# Editing a nanobody against ICEBs1 excisionase

The target is ICEBs1 excisionase, from Bacillales: MSNTRHFYDAKDVSLILGVSERTAYYRIQEMNKELKSKGYYAEQGKIPKLYFHEKYPFIPKSEEAISK

The starting nanobody, numbered sequentially along its chain: EVQLVESGGGLVQPGGSLRLSCAASGFTKGKAYTAWFRQAPGKEREGVSGIFPEQGSTYYADSVKGRFTISSDNAKNTVYLQMNSLRPEDTAVYYCARYNYSSSSSHGGYVKVYWGKGTLVTVSS

Folding the sequences together gives this model.
Amino acid sequence: MSNTRHFYDAKDVSLILGVSERTAYYRIQEMNKELKSKGYYAEQGKIPKLYFHEKYPFIPKSEEAISK
Amino acid sequence: EVQLVESGGGLVQPGGSLRLSCAASGFTKGKAYTAWFRQAPGKEREGVSGIFPEQGSTYYADSVKGRFTISSDNAKNTVYLQMNSLRPEDTAVYYCARYNYSSSSSHGGYVKVYWGKGTLVTVSS
């Protein structure tokens, strides 16, 4: 249940990066390929928020990180 | 009404300089992470520079480091990108983006991202 709140989908990534939803899906697919290669479960079309921000440190994770 | 307005784009020769502005209005939060992105013809939009206006922390893409400087005027709610030593490969539409996070959501919340319409920078002989 709570895992869906910890994921970005292609629509989220599209808005965050300013790319098309198709490009966002492709970016998620590449990140999930990397996760699977490390032995983690990866759900198609979604990416863990924490992993996304590891790969895109340019984008802050939350306002808590900003105010620190 | 919430608005981000970019300005300062134009035509400039290689080695020249331009200063872009991103003016924010209508936001209930005064300050938020603000970033510049660019998109060249036939390419994907890419991050250029970002700033945490309250803390003053900055980020630069490797391709622009040492040539571009991001800054903010918090009294004017405006973020600037000073672009020096411009190259033809810097030609792109430059967009500013503002990232507003909601703390009312669960962990990680959601982020509302506001994009400007862009300003064209052309670097050509």

All structures and outcomes here are predictions from modelled complexes, not measurements.

## Trial 1: E54R/Q55S

In the binder's CDR2, E54 has no steady contact and Q55 only grazes target S67 and K68. Where does E54R/Q55S land in predicted binding against the baseline, here the starting design?

Above it, so it becomes the baseline. R54 packs against target K68, and S55 hydrogen-bonds to that residue's backbone. A better hold on the target's C-terminus is the likely reason, though neither edit can be credited alone.

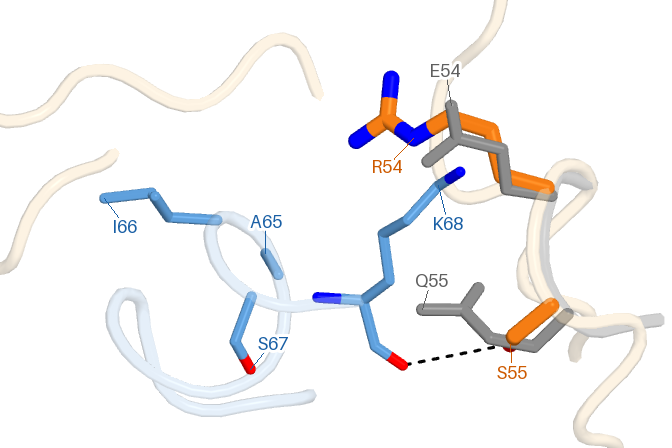
E54R/Q55S near target A65 to K68, with old side chains in gray, new ones in orange and target residues in blue. The close-ups each come from a single predicted structure, whose polar contacts are dashed; the text follows the consensus of the predictions, so the two can differ.

## Trial 2: F52G

Binder F52, in CDR2, rests against target P60. Is F52G predicted to bind less well than the baseline?

Yes, less well. G52 has no steady contact, and binder E44 trades its salt bridge with target R27 for a hydrogen bond to T23. With no side chain, glycine probably leaves a gap at this edge of the interface.

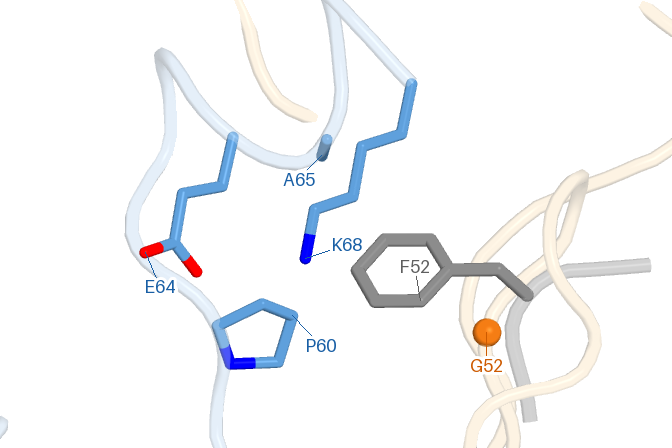
F52G beside target P60, E64, A65 and K68.

## Trial 3: T34V/Y110I

Binder T34, in CDR1, has no steady contact. Y110, in CDR3, packs on target I16 and hydrogen-bonds to the backbone of P60. True or false: with T34V/Y110I, predicted binding falls short of the baseline.

False; it improves, and both edits are kept. V34 stays off the target, while I110 still meets I16 and hydrogen-bonds through its backbone to target Y8. Binder A35 and F37 gain packing on target F58 and I59, respectively, so the pair may let these hydrophobic surfaces settle together.

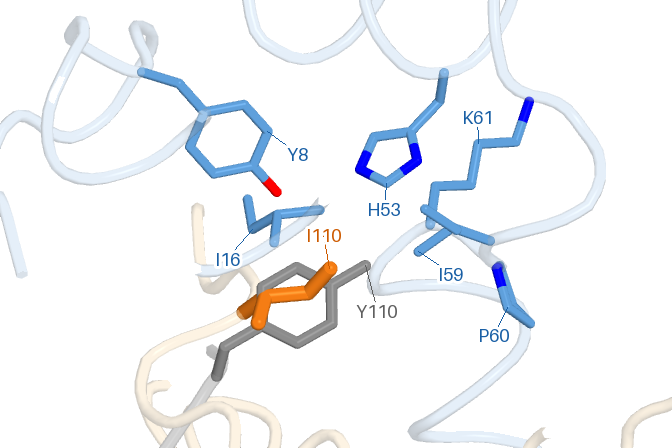
Y110I among target Y8, I16, I59 and P60.

## Trial 4: Y33T

Binder Y33, in CDR1, hydrogen-bonds to the backbone of target F58 and packs on P60, both in a loop. Would ordering Y33T be expected to give a better binder than the baseline?

No, a far worse one. T33 still touches P60, but the hydrogen bond goes, as does packing by binder A35 and F52. Threonine has a hydroxyl too, yet probably lacks the reach to place it.

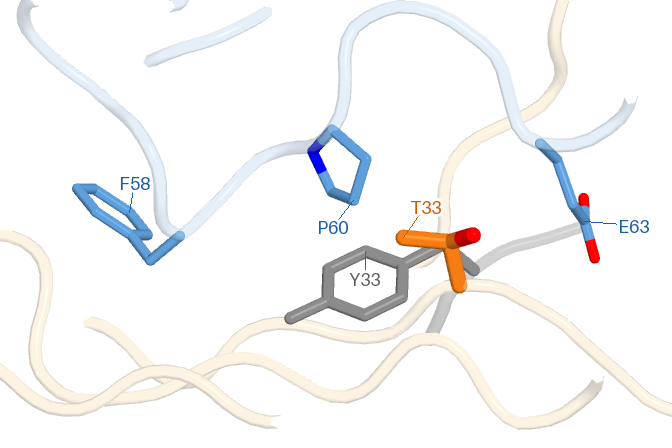
Y33T beside target F58, P60 and E63.

## Trial 5: Y99F/Y101A

In the binder's CDR3, Y99 hydrogen-bonds to the backbone of target I16 and packs on I16 and I59. Y101 hydrogen-bonds to the backbone of target P60 and lies along P60, K61, S62 and A65. Is predicted binding improved by Y99F/Y101A?

It appears not; it worsens greatly, and the binder shifts. F99 packs on target I59 and P60, and A101 only on I66. Removing both hydroxyls and one ring plausibly loosens the binder's anchorage, though the blame cannot be divided.

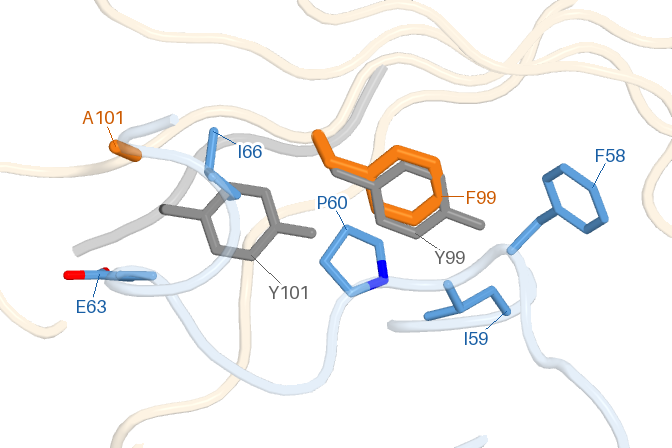
Y99F/Y101A near target F58, I59, P60 and I66, with the old binder laid onto the new pose.

## Trial 6: S57N/V113M

Binder S57, in CDR2, brushes target K68, while V113, in CDR3, sits on L15 and I16 of a target helix. Where does S57N/V113M land in predicted binding?

Far below the baseline. N57 packs on K68, but M113 meets only L15. Binder I110 and W115 lose hydrogen bonds, and F37 leaves target I59. Long, flexible methionine may fit the helix less snugly than valine, although N57 could also contribute.

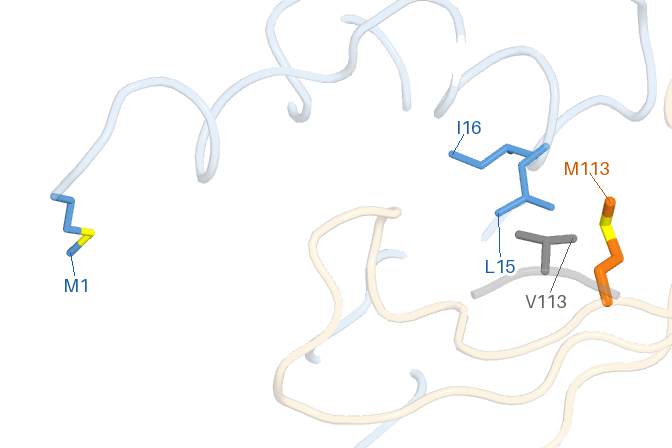
V113M beside target M1, L15 and I16.

## Trial 7: F52R/V111F

Binder F52 now packs on target P60, A65 and K68, while V111, in CDR3, has no steady contact. Is F52R/V111F predicted to bind less well than the baseline?

No, about as well, and the baseline stays. R52 forms a salt bridge with target E63 and packs on E63 and I66; F111 just skims target M1. The new contacts may offset the lost ones, suggesting that position 52 can work without a ring.

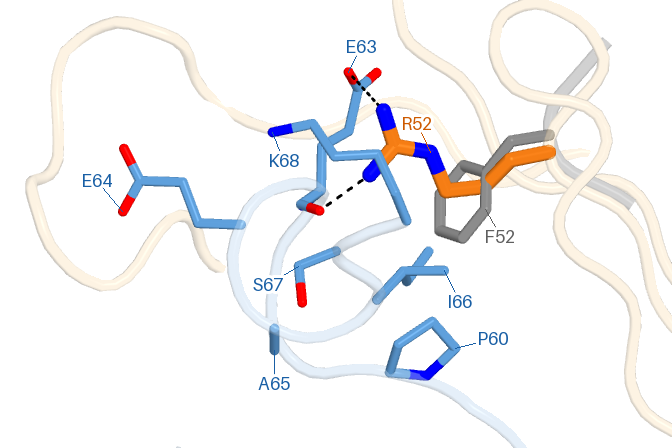
F52R near target P60, E63, A65, I66 and K68.

## Trial 8: Y99W

Binder Y99 spans target I16 and I59 and hydrogen-bonds to the I16 backbone. True or false: with Y99W, predicted binding no longer matches the baseline.

True, it is weaker. W99 keeps the hydrogen bond and the I59 contact but stops packing on I16. The binder shifts, drawing its A35 and F37 away from target F58 and I59. The larger ring probably fits poorly, so the hydrogen bond alone seems insufficient.

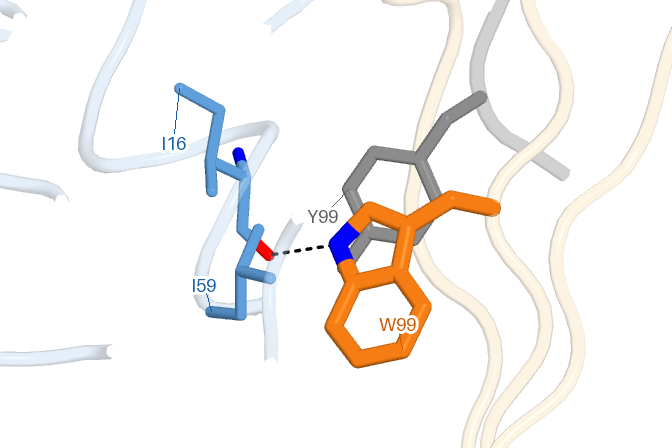
Y99W beside target I16 and I59.

## Trial 9: K112A

Binder K112, in CDR3, has no steady contact with the target. Would ordering K112A be expected to give a better binder than the baseline?

Yes, a better one, and it becomes the baseline. A112 makes no steady contact either, but binder K31 gains a hydrogen bond to the backbone of target K68. Any effect is presumably indirect; the local contacts do not explain it.

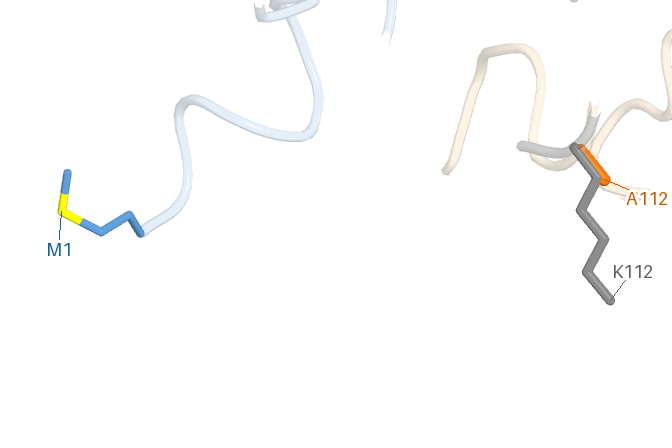
K112A with target M1.

## Trial 10: Y33R

Binder Y33 still packs on target P60 and hydrogen-bonds to the F58 backbone. Is predicted binding improved by Y33R?

It appears not; it drops steeply. R33 touches P60 without making the hydrogen bond. The binder moves, and its K31 lets go of target I66 and K68. Arginine has the length threonine lacks, so tyrosine's rigid ring and precisely placed hydroxyl probably matter beyond reach alone.

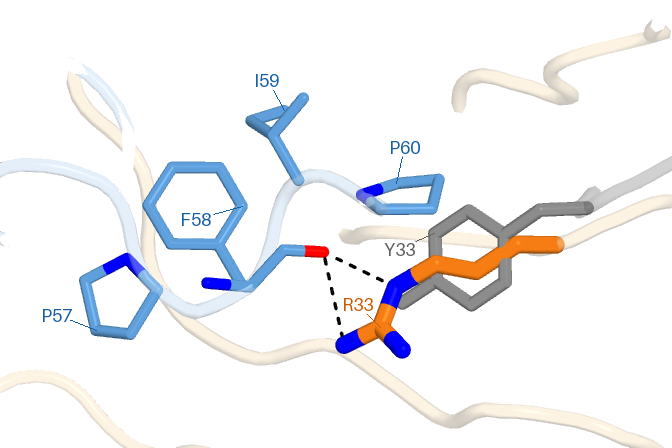
Y33R beside target P57, F58, I59 and P60.

## Trial 11: Y33K/Y99S

Binder Y33 and Y99 hydrogen-bond to the target backbone at F58 and I16, and between them pack on I16, I59 and P60. Where does Y33K/Y99S land in predicted binding?

Far below the baseline. The model cannot place the binder reliably, so there are no new contacts to interpret. Losing both rings and their anchoring bonds is the likely cause, consistent with the single edits at each position.

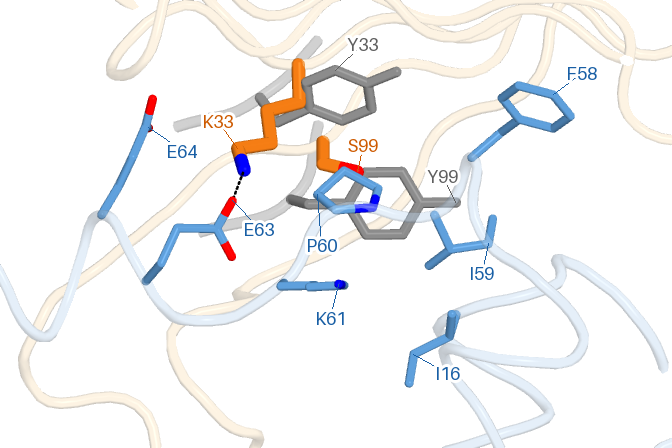
Y33K/Y99S with target I16, F58, I59 and P60.

## Trial 12: K31D/V113Y

Binder K31, in CDR1, packs on target I66 and hydrogen-bonds to the backbone at I66 and K68. Binder V113 covers target L15 and I16. Is K31D/V113Y predicted to bind less well than the baseline?

Yes, less well. Y113 preserves the packing and adds a hydrogen bond to target D12. D31, however, gives up lysine's contacts and puts a negative charge near target E63. That loss and repulsion may outweigh anything Y113 offers.

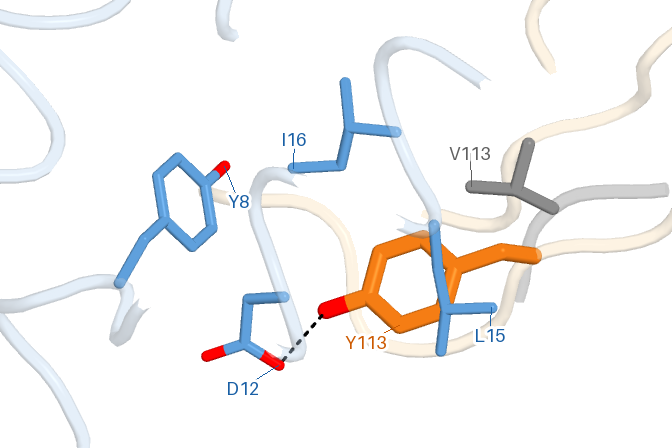
V113Y near target Y8, D12, L15 and I16.

## Trial 13: Y101I/V113S

Binder Y101 runs from target P60 to A65, hydrogen-bonding to the P60 backbone, and V113 rests on target L15 and I16. True or false: with Y101I/V113S, predicted binding falls short of the baseline.

True, by a wide margin. The binder shifts, I101 packs only on A65, and S113 swaps packing for a hydrogen bond to the L15 backbone. Shrinking both side chains probably sacrifices too much buried surface.

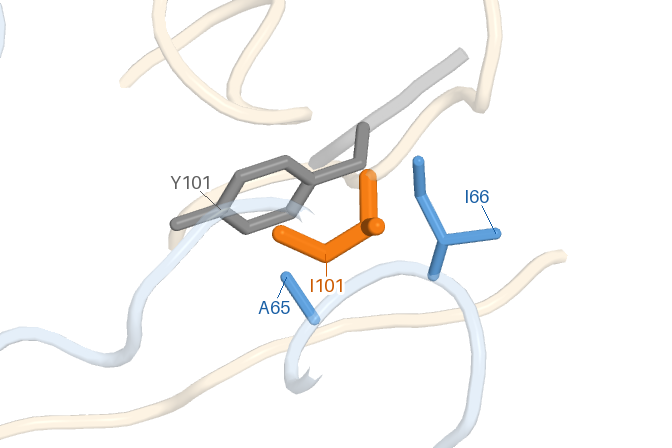
Y101I near target A65 and I66, with the old binder laid onto the new pose.

## Trial 14: F52L/Y101R

Binder F52 and Y101 both pack on target P60 and A65, and Y101 hydrogen-bonds to the P60 backbone. Would ordering F52L/Y101R be expected to give a better binder than the baseline?

No, a much worse one. In a shifted pose, L52 packs on target I66, while R101 hardly reaches E63 and I66. Neither now holds P60, which may explain why binder K31 and S55 also lose target K68.

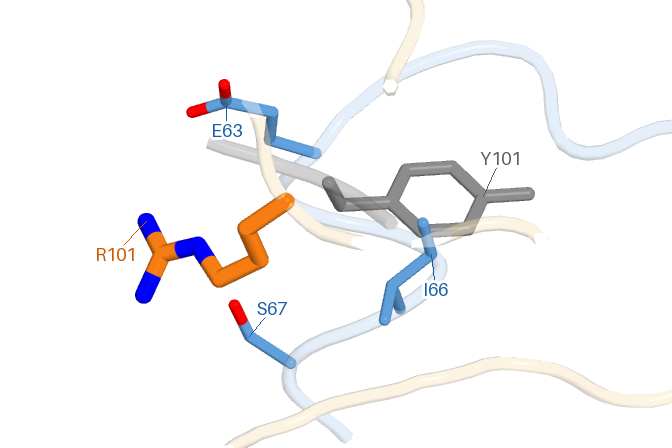
Y101R near target E63, I66 and S67, with the old binder laid onto the new pose.

## Trial 15: F52Y/Y101H

These edits keep rings at binder positions 52 and 101, where the baseline packs on target P60 and A65. Is predicted binding improved by F52Y/Y101H?

It appears not; it worsens sharply. The binder shifts, leaving Y52 in faint contact with P60 and A65, and H101 with target I66. Histidine is probably too short to reproduce tyrosine's backbone bond, though the new hydroxyl on Y52 may also interfere.

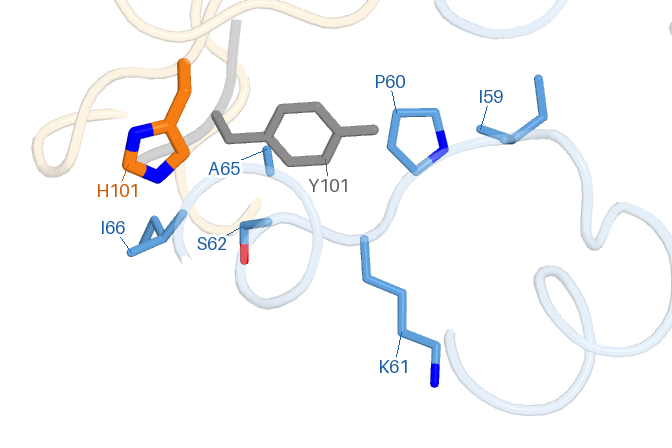
Y101H near target P60, K61, S62, A65 and I66.

## Trial 16: G109Y

Binder G109, in CDR3, hydrogen-bonds through its backbone to target S62. Where does G109Y land in predicted binding?

Below the baseline. Y109 packs on target R5 and K49 and hydrogen-bonds to the R5 backbone. But the S62 bond disappears, as does the one from neighbouring binder G108 to K49. Glycine may permit a loop shape that bulkier residues disturb.

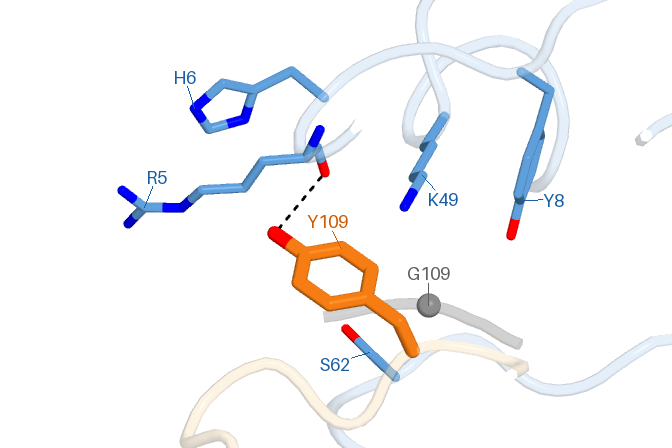
G109Y among target R5, Y8, K49 and S62.

## Trial 17: F52W/Y101L

Binder F52 touches target P60, A65 and K68, while Y101 adds K61, S62 and the hydrogen bond to the P60 backbone. Is F52W/Y101L predicted to bind less well than the baseline?

Yes, less well. W52 keeps phenylalanine's contacts and adds target E64, while L101 retains only P60 and A65. This preserved packing may explain why the loss is milder than in the other trials at position 101, but leucine cannot supply tyrosine's hydrogen bond.

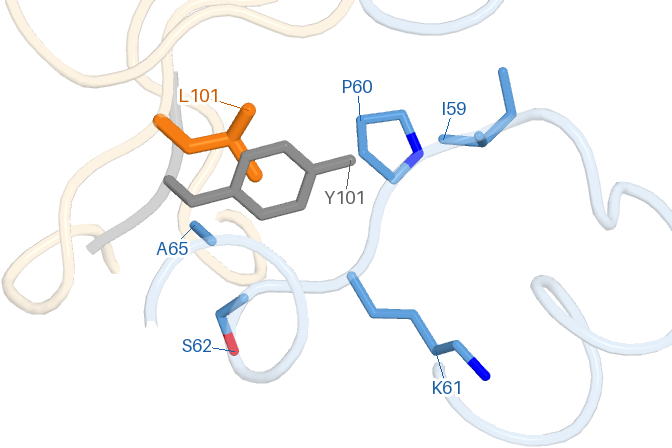
Y101L beside target P60, K61, S62 and A65.

## Trial 18: Y101W/G109V

Binder Y101 hydrogen-bonds to the backbone of target P60 and packs on S62, to which binder G109 also hydrogen-bonds. True or false: with Y101W/G109V, predicted binding no longer matches the baseline.

True, it is far weaker. W101 packs on target P60 and A65 without the hydrogen bond, and V109 merely brushes S62. Binder G108 switches its bond from target K49 to S62. A misfitting ring and a less flexible loop could both contribute.

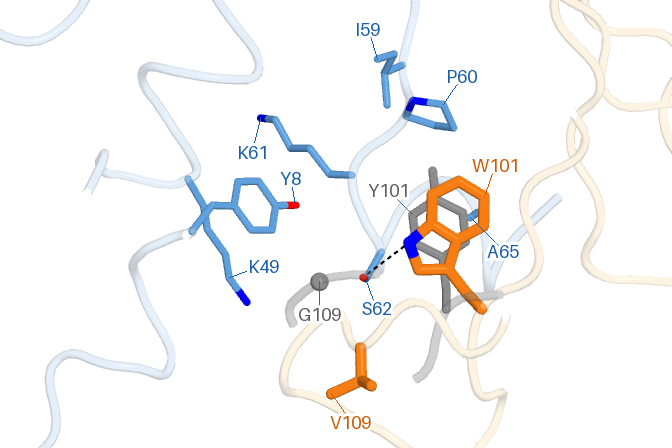
Y101W/G109V near target K49, P60, S62 and A65.

## What this target wants from a binder

The best design comes from trial 9 and carries T34V/E54R/Q55S/Y110I/K112A: EVQLVESGGGLVQPGGSLRLSCAASGFTKGKAYVAWFRQAPGKEREGVSGIFPRSGSTYYADSVKGRFTISSDNAKNTVYLQMNSLRPEDTAVYYCARYNYSSSSSHGGIVAVYWGKGTLVTVSS

It is predicted to bind far better than the starting design, with moderate confidence in the modelled interface.

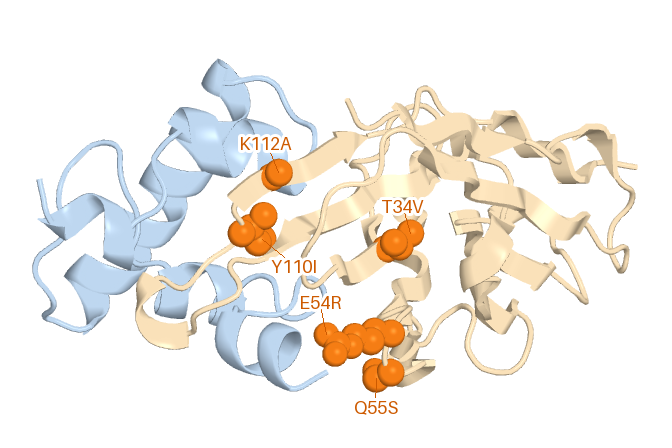
The final complex, with the target in pale blue, the binder in pale orange and side chains that differ from the start as orange spheres.

The predictions favor tyrosines at binder positions 33, 99 and 101, each pairing ring packing with a hydrogen bond to the target backbone, at F58, I16 and P60 respectively. Every variant replacing one fares worse, although position 101 is never edited alone.

Around them, the models favor hydrophobic side chains: binder A35 and F37 against the target's F58–I59 loop, and I110, V113 and W115 along L15 to G18. Position 52 appears to need a substantial side chain, with phenylalanine serving and arginine tolerated alongside V111F. Binder K31 and S55 hold the target's C-terminal end, E44 pairs with target R27, and G108 and G109 offer backbone bonds to target K49 and S62.

The predictions argue against replacing the three tyrosines, even with other aromatics, and against glycine at 52 or bulk at 109. More tentatively, they disfavor negative charge near target E63 and replacing binder V113. The predicted gains come from edits around this core that leave it intact.